Designing a minibinder against prefoldin subunit alpha

The binder covers a largely nonpolar surface on prefoldin subunit alpha from Sulfuracidifex. Part of it lies along helices, where tyrosine, leucine and methionine side chains are bordered by charged residues, and part spreads onto strands and a loop. The binder has 68 residues and meets this surface mainly through its first and third helices.

Target sequence: MADQNREMQVSLEDLLAQADYLKRYIDMLQKSIADLTDSLASIESAKQFLDNINEKGDQLITVDRKGFLLIKGEVKDNSKVTLNIGLGYYAEVSPDHAKKFLDSRKDEVNKALQGMIAERDKAATAYYQIAEILERAQAEQPR

Starting binder sequence: MFVFKLLKNMLSKSDDPEDQEKAKKLEKGLKKAEKKQEELDNEDNPIKRFEIFSELNDIFEFMEEVVQ

Co-folded model of the target and the binder:
């Protein structure tokens, strides 16, 4: 009786720890998914601008990250653009090279995003399986 | 990993010895990250996958510090 109670108590402690661990993993994955989704939107916006870089007339140019403020502007020199490579590095490249970089970056981000979504779903499935076991163990403890 | 490979290649072509050292550190980090990614791809246990994923993130943080 005492040995069975200790084994059940240790098993419950292990399941609770695993559930907590999976919850933290799911939260981290959800943050990464949000960041990657935002990056995709930014990449698409940059590509759309590059597609139209040679069009005549004024364009609306965002001043801030979220686009709360826009100004009218004309591109004076469209032979080169300054590309944010990441991690504080910038490169001055042709629009064609920038498009190639952005295409490659988009493919990498899409692949990572799909992988993280699949991973989150797997972790969530495992979490709910543990939660069901814990609920049954609680229901089997008469008062 | 795309950006770190690009930066490693750029730094490895520089004449600056400091950039050459950064490129060597990035190459080392990229090899470790590739090995950890293989471990992750072969692990089915979600708890162990999170442990490997956390180690992979540590390698990325190391490489970020190298280039900053």
């Amino acid at each position: 009786m005492a040995d069975q109670n200790r084994e059940m108590q240790v098993s419950l402690e292990d399941l609770l720890a695993q559930a907590d661990y999976l919850k933290r993993y799911i939260d981290m994955l959800q943050k990464s998914i949000a960041d990657l989704t935002d990056s995709l939107a930014s990449i698409e916006s940059a590509k759309q601008f590059l597609d139209n870089i040679n069009e005549k007339g004024d364009q609306l140019i965002t001043v801030d990250r979220k686009g709360f403020l826009l100004i009218k502007g004309e591109v004076k020199d469209n032979s080169k653009v300054t590309l944010n490579i990441g991690l504080g590095y910038y490169a001055e490249v042709s629009p064609d090279h920038a498009k190639k970089f952005l295409d490659s970056r988009k493919d990498e981000v899409n692949k990572a995003l799909q992988g993280m979504i699949a991973e989150r779903d797997k972790a969530a499935t495992a979490y709910y399986q543990i939660a069901e076991i814990l609920e049954r163990a609680q229901a089997e403890q008469p008062r | 990993m795309f950006v770190f490979k690009l930066l490693k290649n750029m730094l490895s072509k520089s004449d600056d010895p400091e950039d050459q050292e950064k490129a060597k550190k990035l190459e080392k980090g990229l090899k470790k990250a590739e090995k950890k990614q293989e471990e992750l791809d072969n692990e089915d246990n979600p708890i162990k996958r999170f442990e490997i994923f956390s180690e992979l993130n540590d390698i990325f943080e190391f490489m970020e510090e190298v280039v900053q």

All structures and binding effects described here are computed, and none is measured in a laboratory. Each step makes one or more swaps in the best design so far, and swaps always name binder residues.

1. What follows from R49P+F53L, when binder R49 forms a salt bridge with target E119 and binder F53 rests on target Y25, M28 and M116? Result: The variant scores far below the start and has no reliable modelled position on the target. Proline removes the charge and may distort helix 3, though its effect cannot be separated from that of F53L.

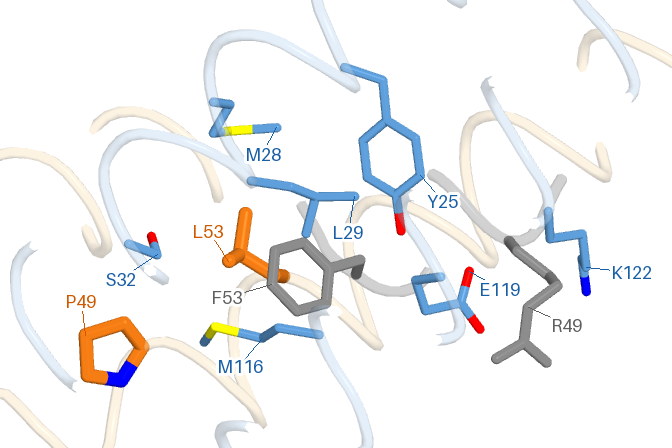
R49P+F53L near target Y25, M28, M116 and E119, with old side chains gray, new ones orange and target residues blue. Each close-up shows one of several predicted models, with close polar atoms joined by dashes; the text goes by what most predictions agree on, which may be fewer bonds.

2. Binder F2 lies against target F101, S104 and E108, binder F50 against target Y21, R24, Y25 and M28, and binder E51 against target Y21. How does F2K+F50Y+E51R fare? Result: It is a poorer predicted binder, with uncertain placement. Added positive charge near target R105 and R24 may be unfavorable.

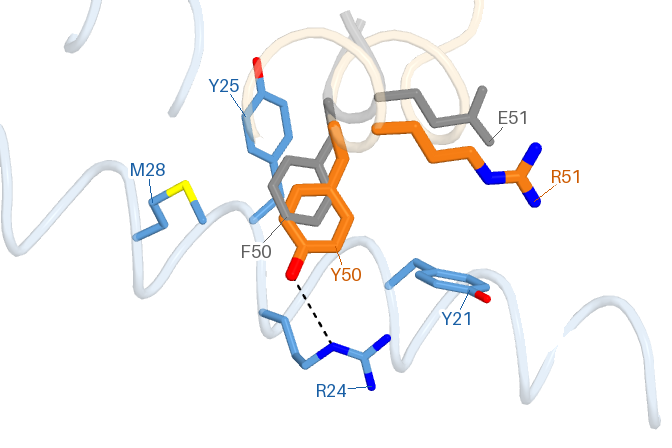
F50Y+E51R beside target Y21, R24, Y25 and M28.

3. What does M1L+F2R+V67F do? The backbones of binder M1 and F2 hydrogen-bond to target E108, the F2 ring meets target F101, and binder V67 touches target L87 and Y89. Result: Binding is expected to be weaker, and the new contacts are unclear. Arginine may cover target F101 less well than a ring does.

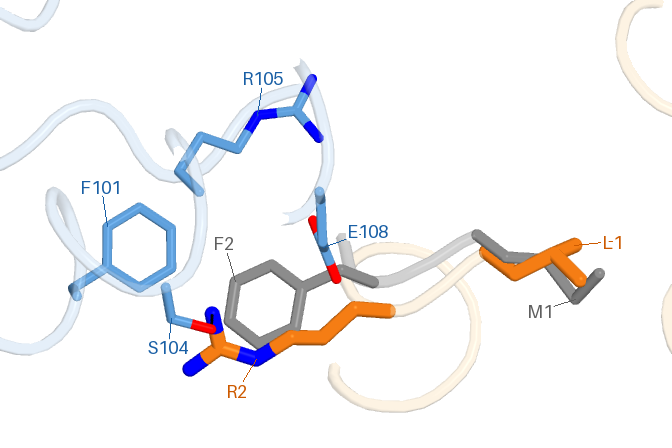
M1L+F2R beside target F101, S104, R105 and E108.

4. Binder E64 leans on L87 in the target's loop. What is the effect of E64L? Result: The design scores below the start and cannot be placed with confidence. Leucine looks a natural partner for another leucine, so the contacts leave this loss unexplained.

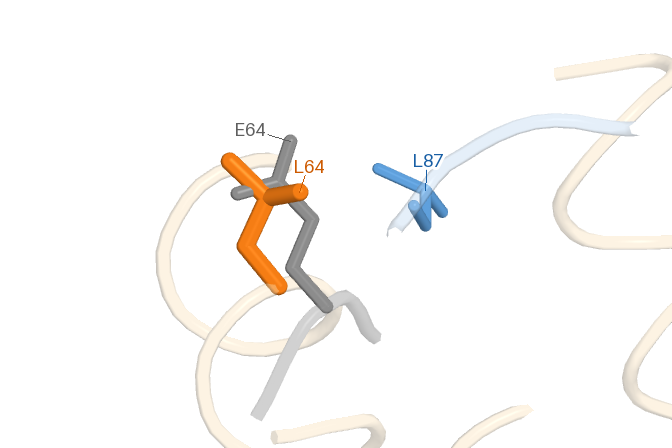
E64L next to target L87.

5. How does L7W+P46Y+F53E compare, given that binder L7 touches target L87 and Y89, binder P46 touches target A126, and binder F53 covers target Y25, M28 and M116? Result: It is a far poorer predicted binder, without a dependable pose. The larger rings may crowd the interface, and glutamate may be costly to bury among nonpolar groups.

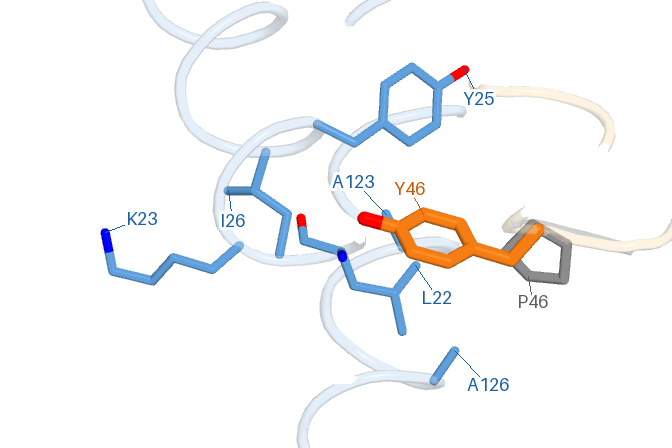
P46Y laid onto the earlier design's pose, near target L22, Y25, A123 and A126.

6. Binder I47 sits against target Q18, Y21 and L22, while binder E61 has no lasting contact. What comes of I47E+E61D? Result: Predicted binding weakens, and no clear arrangement emerges. A charge beside target Y21 and L22 is a plausible cause, though aspartate at 61 could also loosen the helix.

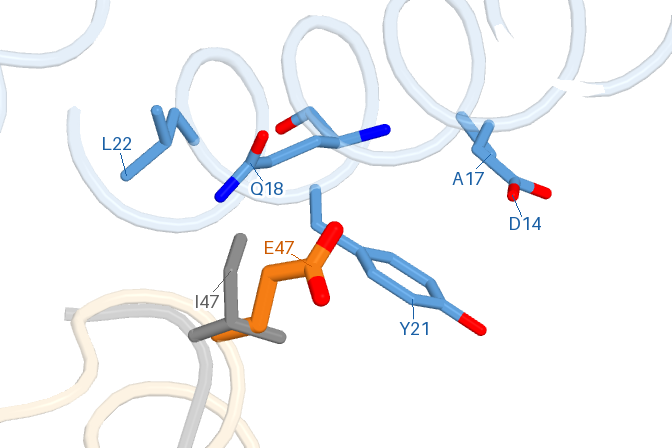
I47E near target Q18, Y21 and L22.

7. What happens with F2Y+L7N, which alters helix 1 where binder F2 meets target F101 and binder L7 meets target L87 and Y89? Result: This pair scores far below the start, and its contacts cannot be assigned. Both swaps bring polar groups to nonpolar contacts, which may explain the drop.

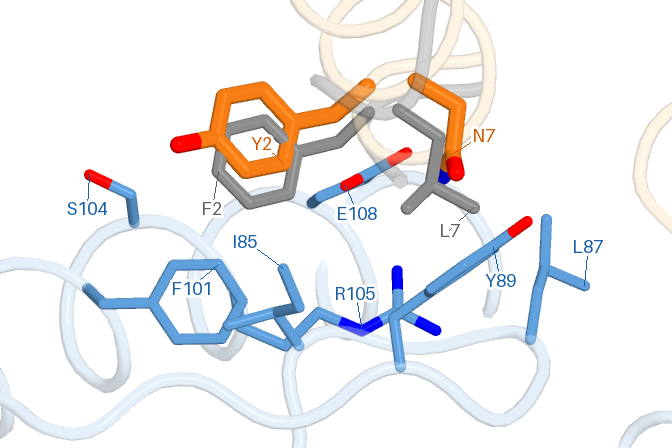
F2Y+L7N with target I85, L87, Y89, F101 and E108.

8. Binder L6 contacts target I85 and F101, binder I47 contacts target Q18, Y21 and L22, and binder R49 pairs with target E119. Where does L6V+I47K+R49V land? Result: A much weaker binder is expected, with no settled pose. Reduced nonpolar coverage and the missing salt bridge could both contribute.

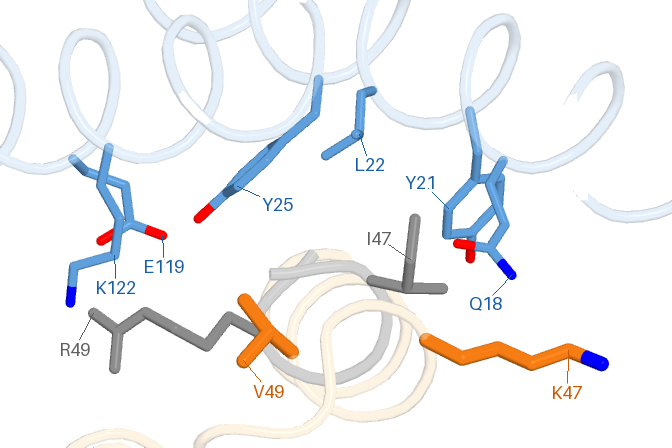
I47K+R49V overlaid on the earlier design's pose, with target Y21, L22, E119 and K122.

9. What does L7Q+P46D+R49Q do, when binder L7, P46 and R49 touch target L87 and Y89, A126, and E119, respectively? Result: It scores far below the start, and its placement is doubtful. The likely costs are polar groups on nonpolar surfaces and the loss of a charge partner for target E119.

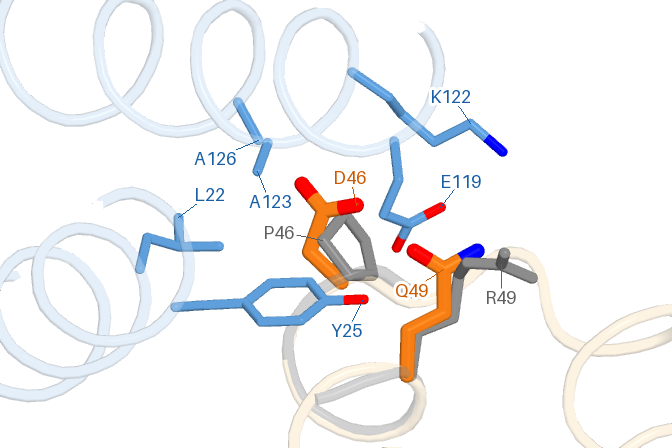
P46D+R49Q laid onto the earlier design's pose, near target E119, K122, A123 and A126.

10. Binder E51 touches target Y21, and binder F53 lies over target Y25, M28 and M116. How does E51F+F53P turn out? Result: The variant is a far poorer predicted binder and lacks a trustworthy pose. Proline has no backbone hydrogen to donate and may kink helix 3 within the interface.

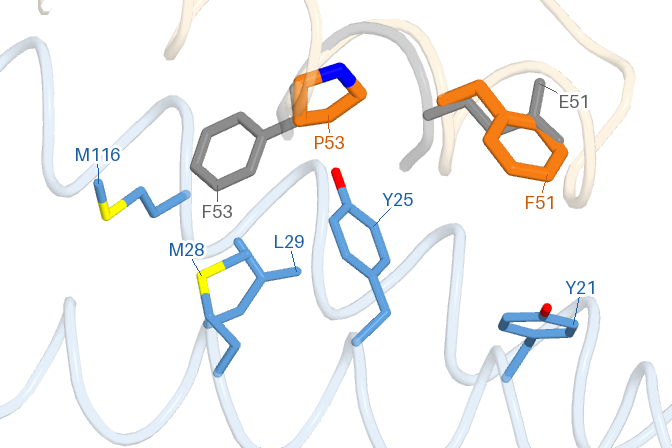
E51F+F53P beside target Y21, Y25, M28 and M116.

11. What about F2A+F4Y+F53L? Binder F2 meets target F101, S104 and E108, binder F4 meets target L87, and binder F53 meets target Y25, M28 and M116. Result: Binding is predicted to be much weaker, with the contacts unresolved. Removing rings from both contact patches at once may cost too much packing.

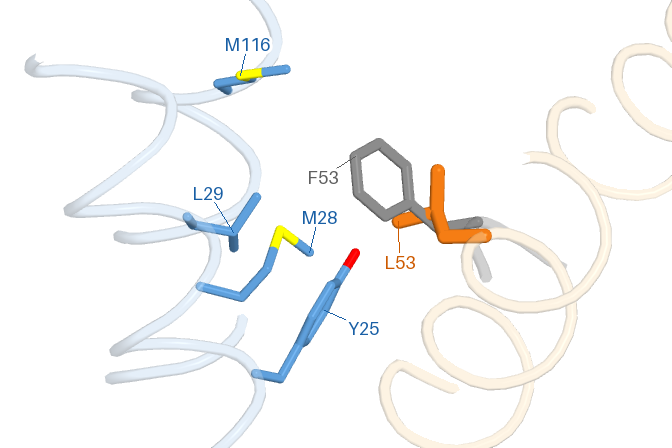
F53L among target Y25, M28, L29 and M116.

12. Binder P46, early in helix 3, touches target A126. What does P46I change? Result: It scores above the start and becomes the best design so far. Binder I46 now nestles against target L22, Y25, K122 and A123. This broader nonpolar packing seems to outweigh the loss of binder V67's contact and backbone hydrogen bond with target Y89.

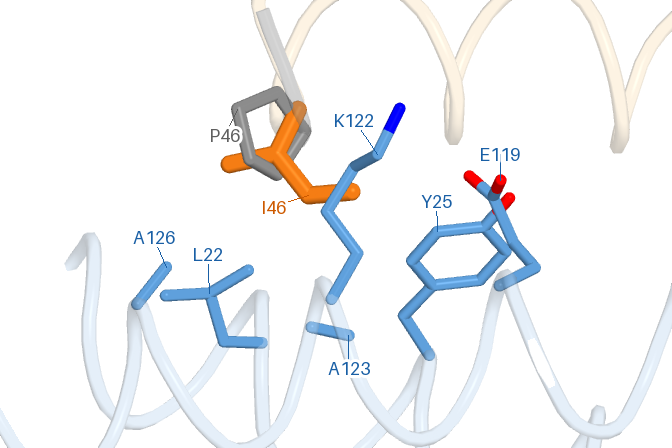
P46I with target L22, Y25, K122, A123 and A126.

13. With binder I46 set against target L22, Y25, K122 and A123, what follows from I46G? Result: The design scores far below the best design so far and has no reliable pose. Glycine offers no side chain to fill this space and may also make the helix less stable.

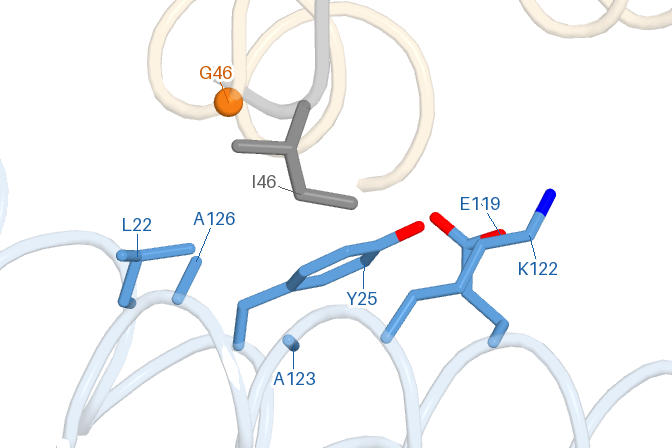
I46G with target L22, Y25, K122 and A123.

14. Binder L11 grazes target Y89, binder N57 grazes target M28, and binder F50 covers target Y21, R24, Y25 and M28. How does L11I+F50Y+N57P fare? Result: It is a poorer predicted binder. Binder Y50 keeps the same partners and V67 regains its hydrogen bond, but I11 and P57 make no lasting contact, and F53 loses touch with target L29. A proline inside helix 3 is a likely cause.

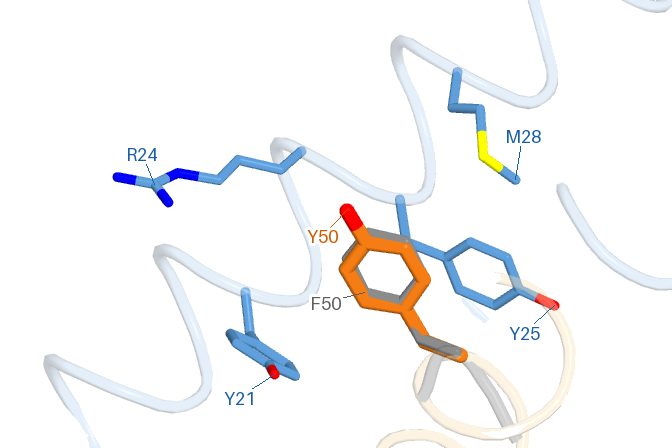
F50Y against target Y21, R24, Y25 and M28.

15. What is the effect of I47F+F50Y+F60K? Binder I47 touches target Y21 and L22, binder F50 touches target Y21, R24, Y25 and M28, and binder F60 has no regular partner. Result: A stronger binder is expected, and all three swaps carry forward. Binder F47 also reaches target Q18, Y50 keeps the old ring's contacts, and K60 stays clear of the target. The larger side chain at 47 or a more polar surface at 60 may help, but neither is tested alone.

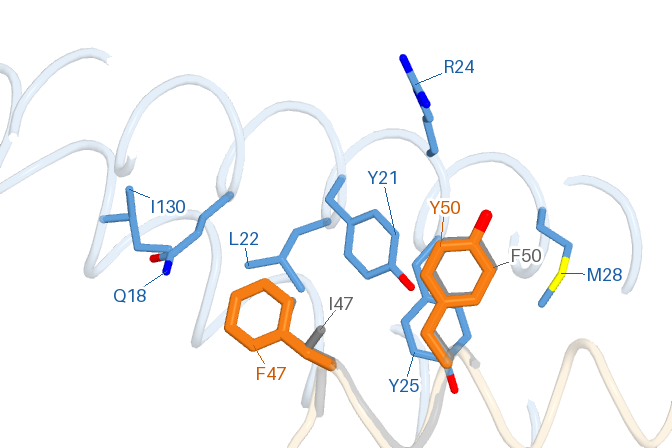
I47F+F50Y beside target Q18, Y21, L22, Y25 and M28.

16. Binder V3 sits among target I85, G86, L87 and R105, binder K28 is off the interface, and binder Y50 spans target Y21, R24, Y25 and M28. What comes of V3K+K28S+Y50A? Result: It scores about level with the best design so far and is not kept. Binder K3 only brushes target I85 and L87, and binder A50 retains target Y21 and Y25. Binder I46 loses target Y25, while binder L7 gains target I85. The thinner contacts do not explain the unchanged outcome.

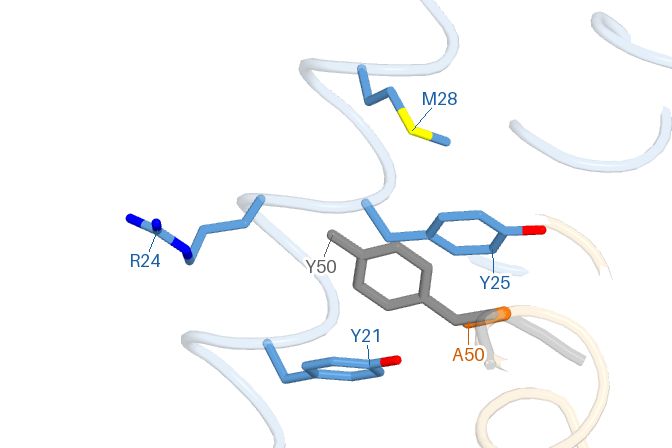
Y50A near target Y21, R24, Y25 and M28.

17. How does F4E+S54L compare, when binder F4 rests on target L87 and binder S54 has no consistent contact? Result: It is a better predicted binder and becomes the best design so far. Binder E4 still touches target L87, and binder L54 now meets target M28. That added nonpolar contact is a plausible reason, although the two swaps are not tested separately.

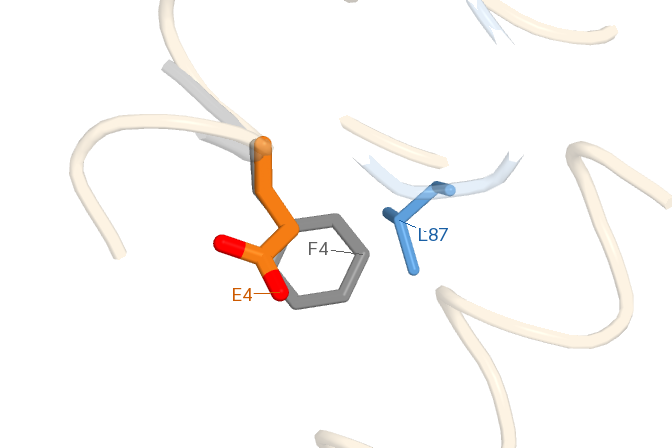
F4E next to target L87.

18. Binder K5 has no steady partner, binder Y50 touches target Y21, Y25 and M28, and binder F53 touches target Y25, M28, L29 and M116. What does K5Y+Y50F+F53N do? Result: Predicted binding is about unchanged, so the swaps are dropped. Binder Y5 stays free, F50 adds target R24, and binder N53 trades the ring's packing for a hydrogen bond to target Y25. These gains may offset the lost packing.

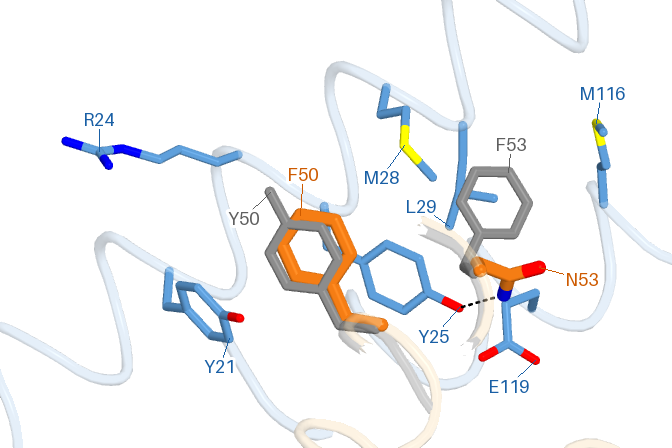
Y50F+F53N with target Y21, R24, Y25, M28 and M116.

19. What happens with L7E+F53Y, where binder L7 lies on target I85, L87 and Y89 and binder F53 on target Y25, M28, L29 and M116? Result: The variant scores below the best design so far. Binder Y53 exchanges target L29 for E119. Binder E7 and V3 lose target I85 and binder E4 loses target L87, though binder M10 picks up target I85. A charge at 7 may unsettle helix 1 on this nonpolar patch, but the new hydroxyl could also matter.

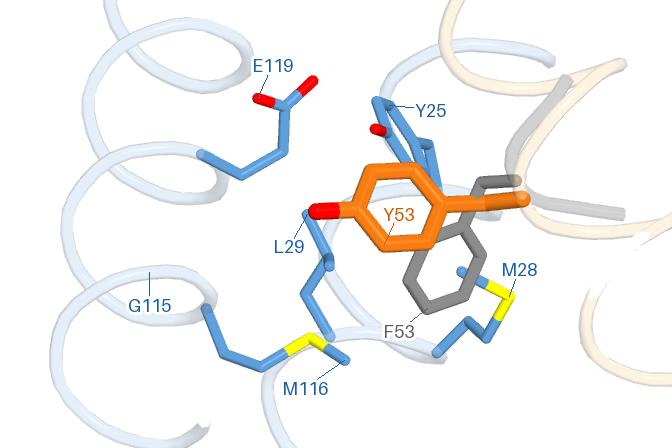
F53Y among target Y25, M28, L29, M116 and E119.

The overall best design comes from step 17. It carries F4E+P46I+I47F+F50Y+S54L+F60K, scores far above the start and has a confidently predicted interface.

Final binder sequence: MFVEKLLKNMLSKSDDPEDQEKAKKLEKGLKKAEKKQEELDNEDNIFKRYEIFLELNDIKEFMEEVVQ

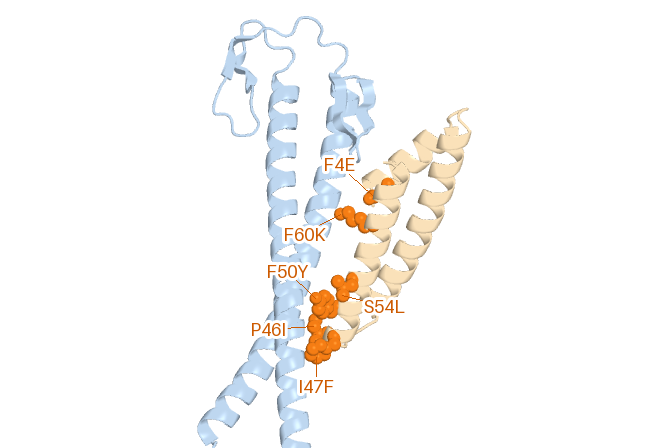
The final complex, with the target pale blue, the binder pale orange and side chains that differ from the start as orange spheres.

The predictions favor a binder that covers two nonpolar patches. On helix 3, the clearest preference is isoleucine at 46, lying against target L22, Y25, K122 and A123. Phenylalanine at 47 and leucine at 54 extend the coverage around target Y21 and M28, though each arrives with other swaps. Binder R49 supplies a salt bridge to target E119. Rings at binder 50 and 53 pack broadly, yet alanine at 50 and asparagine at 53 are each tolerated in one combination.

On helix 1, the predictions favor keeping binder F2, L6 and L7 nonpolar against target F101, I85, L87 and Y89, while positions 3 and 4 appear able to accept a charge. They disfavor glycine at 46 and leucine in place of binder E64. On the less direct evidence of combined swaps, they also disfavor prolines within helix 3, polar side chains at 2 and 7, and charges at 47.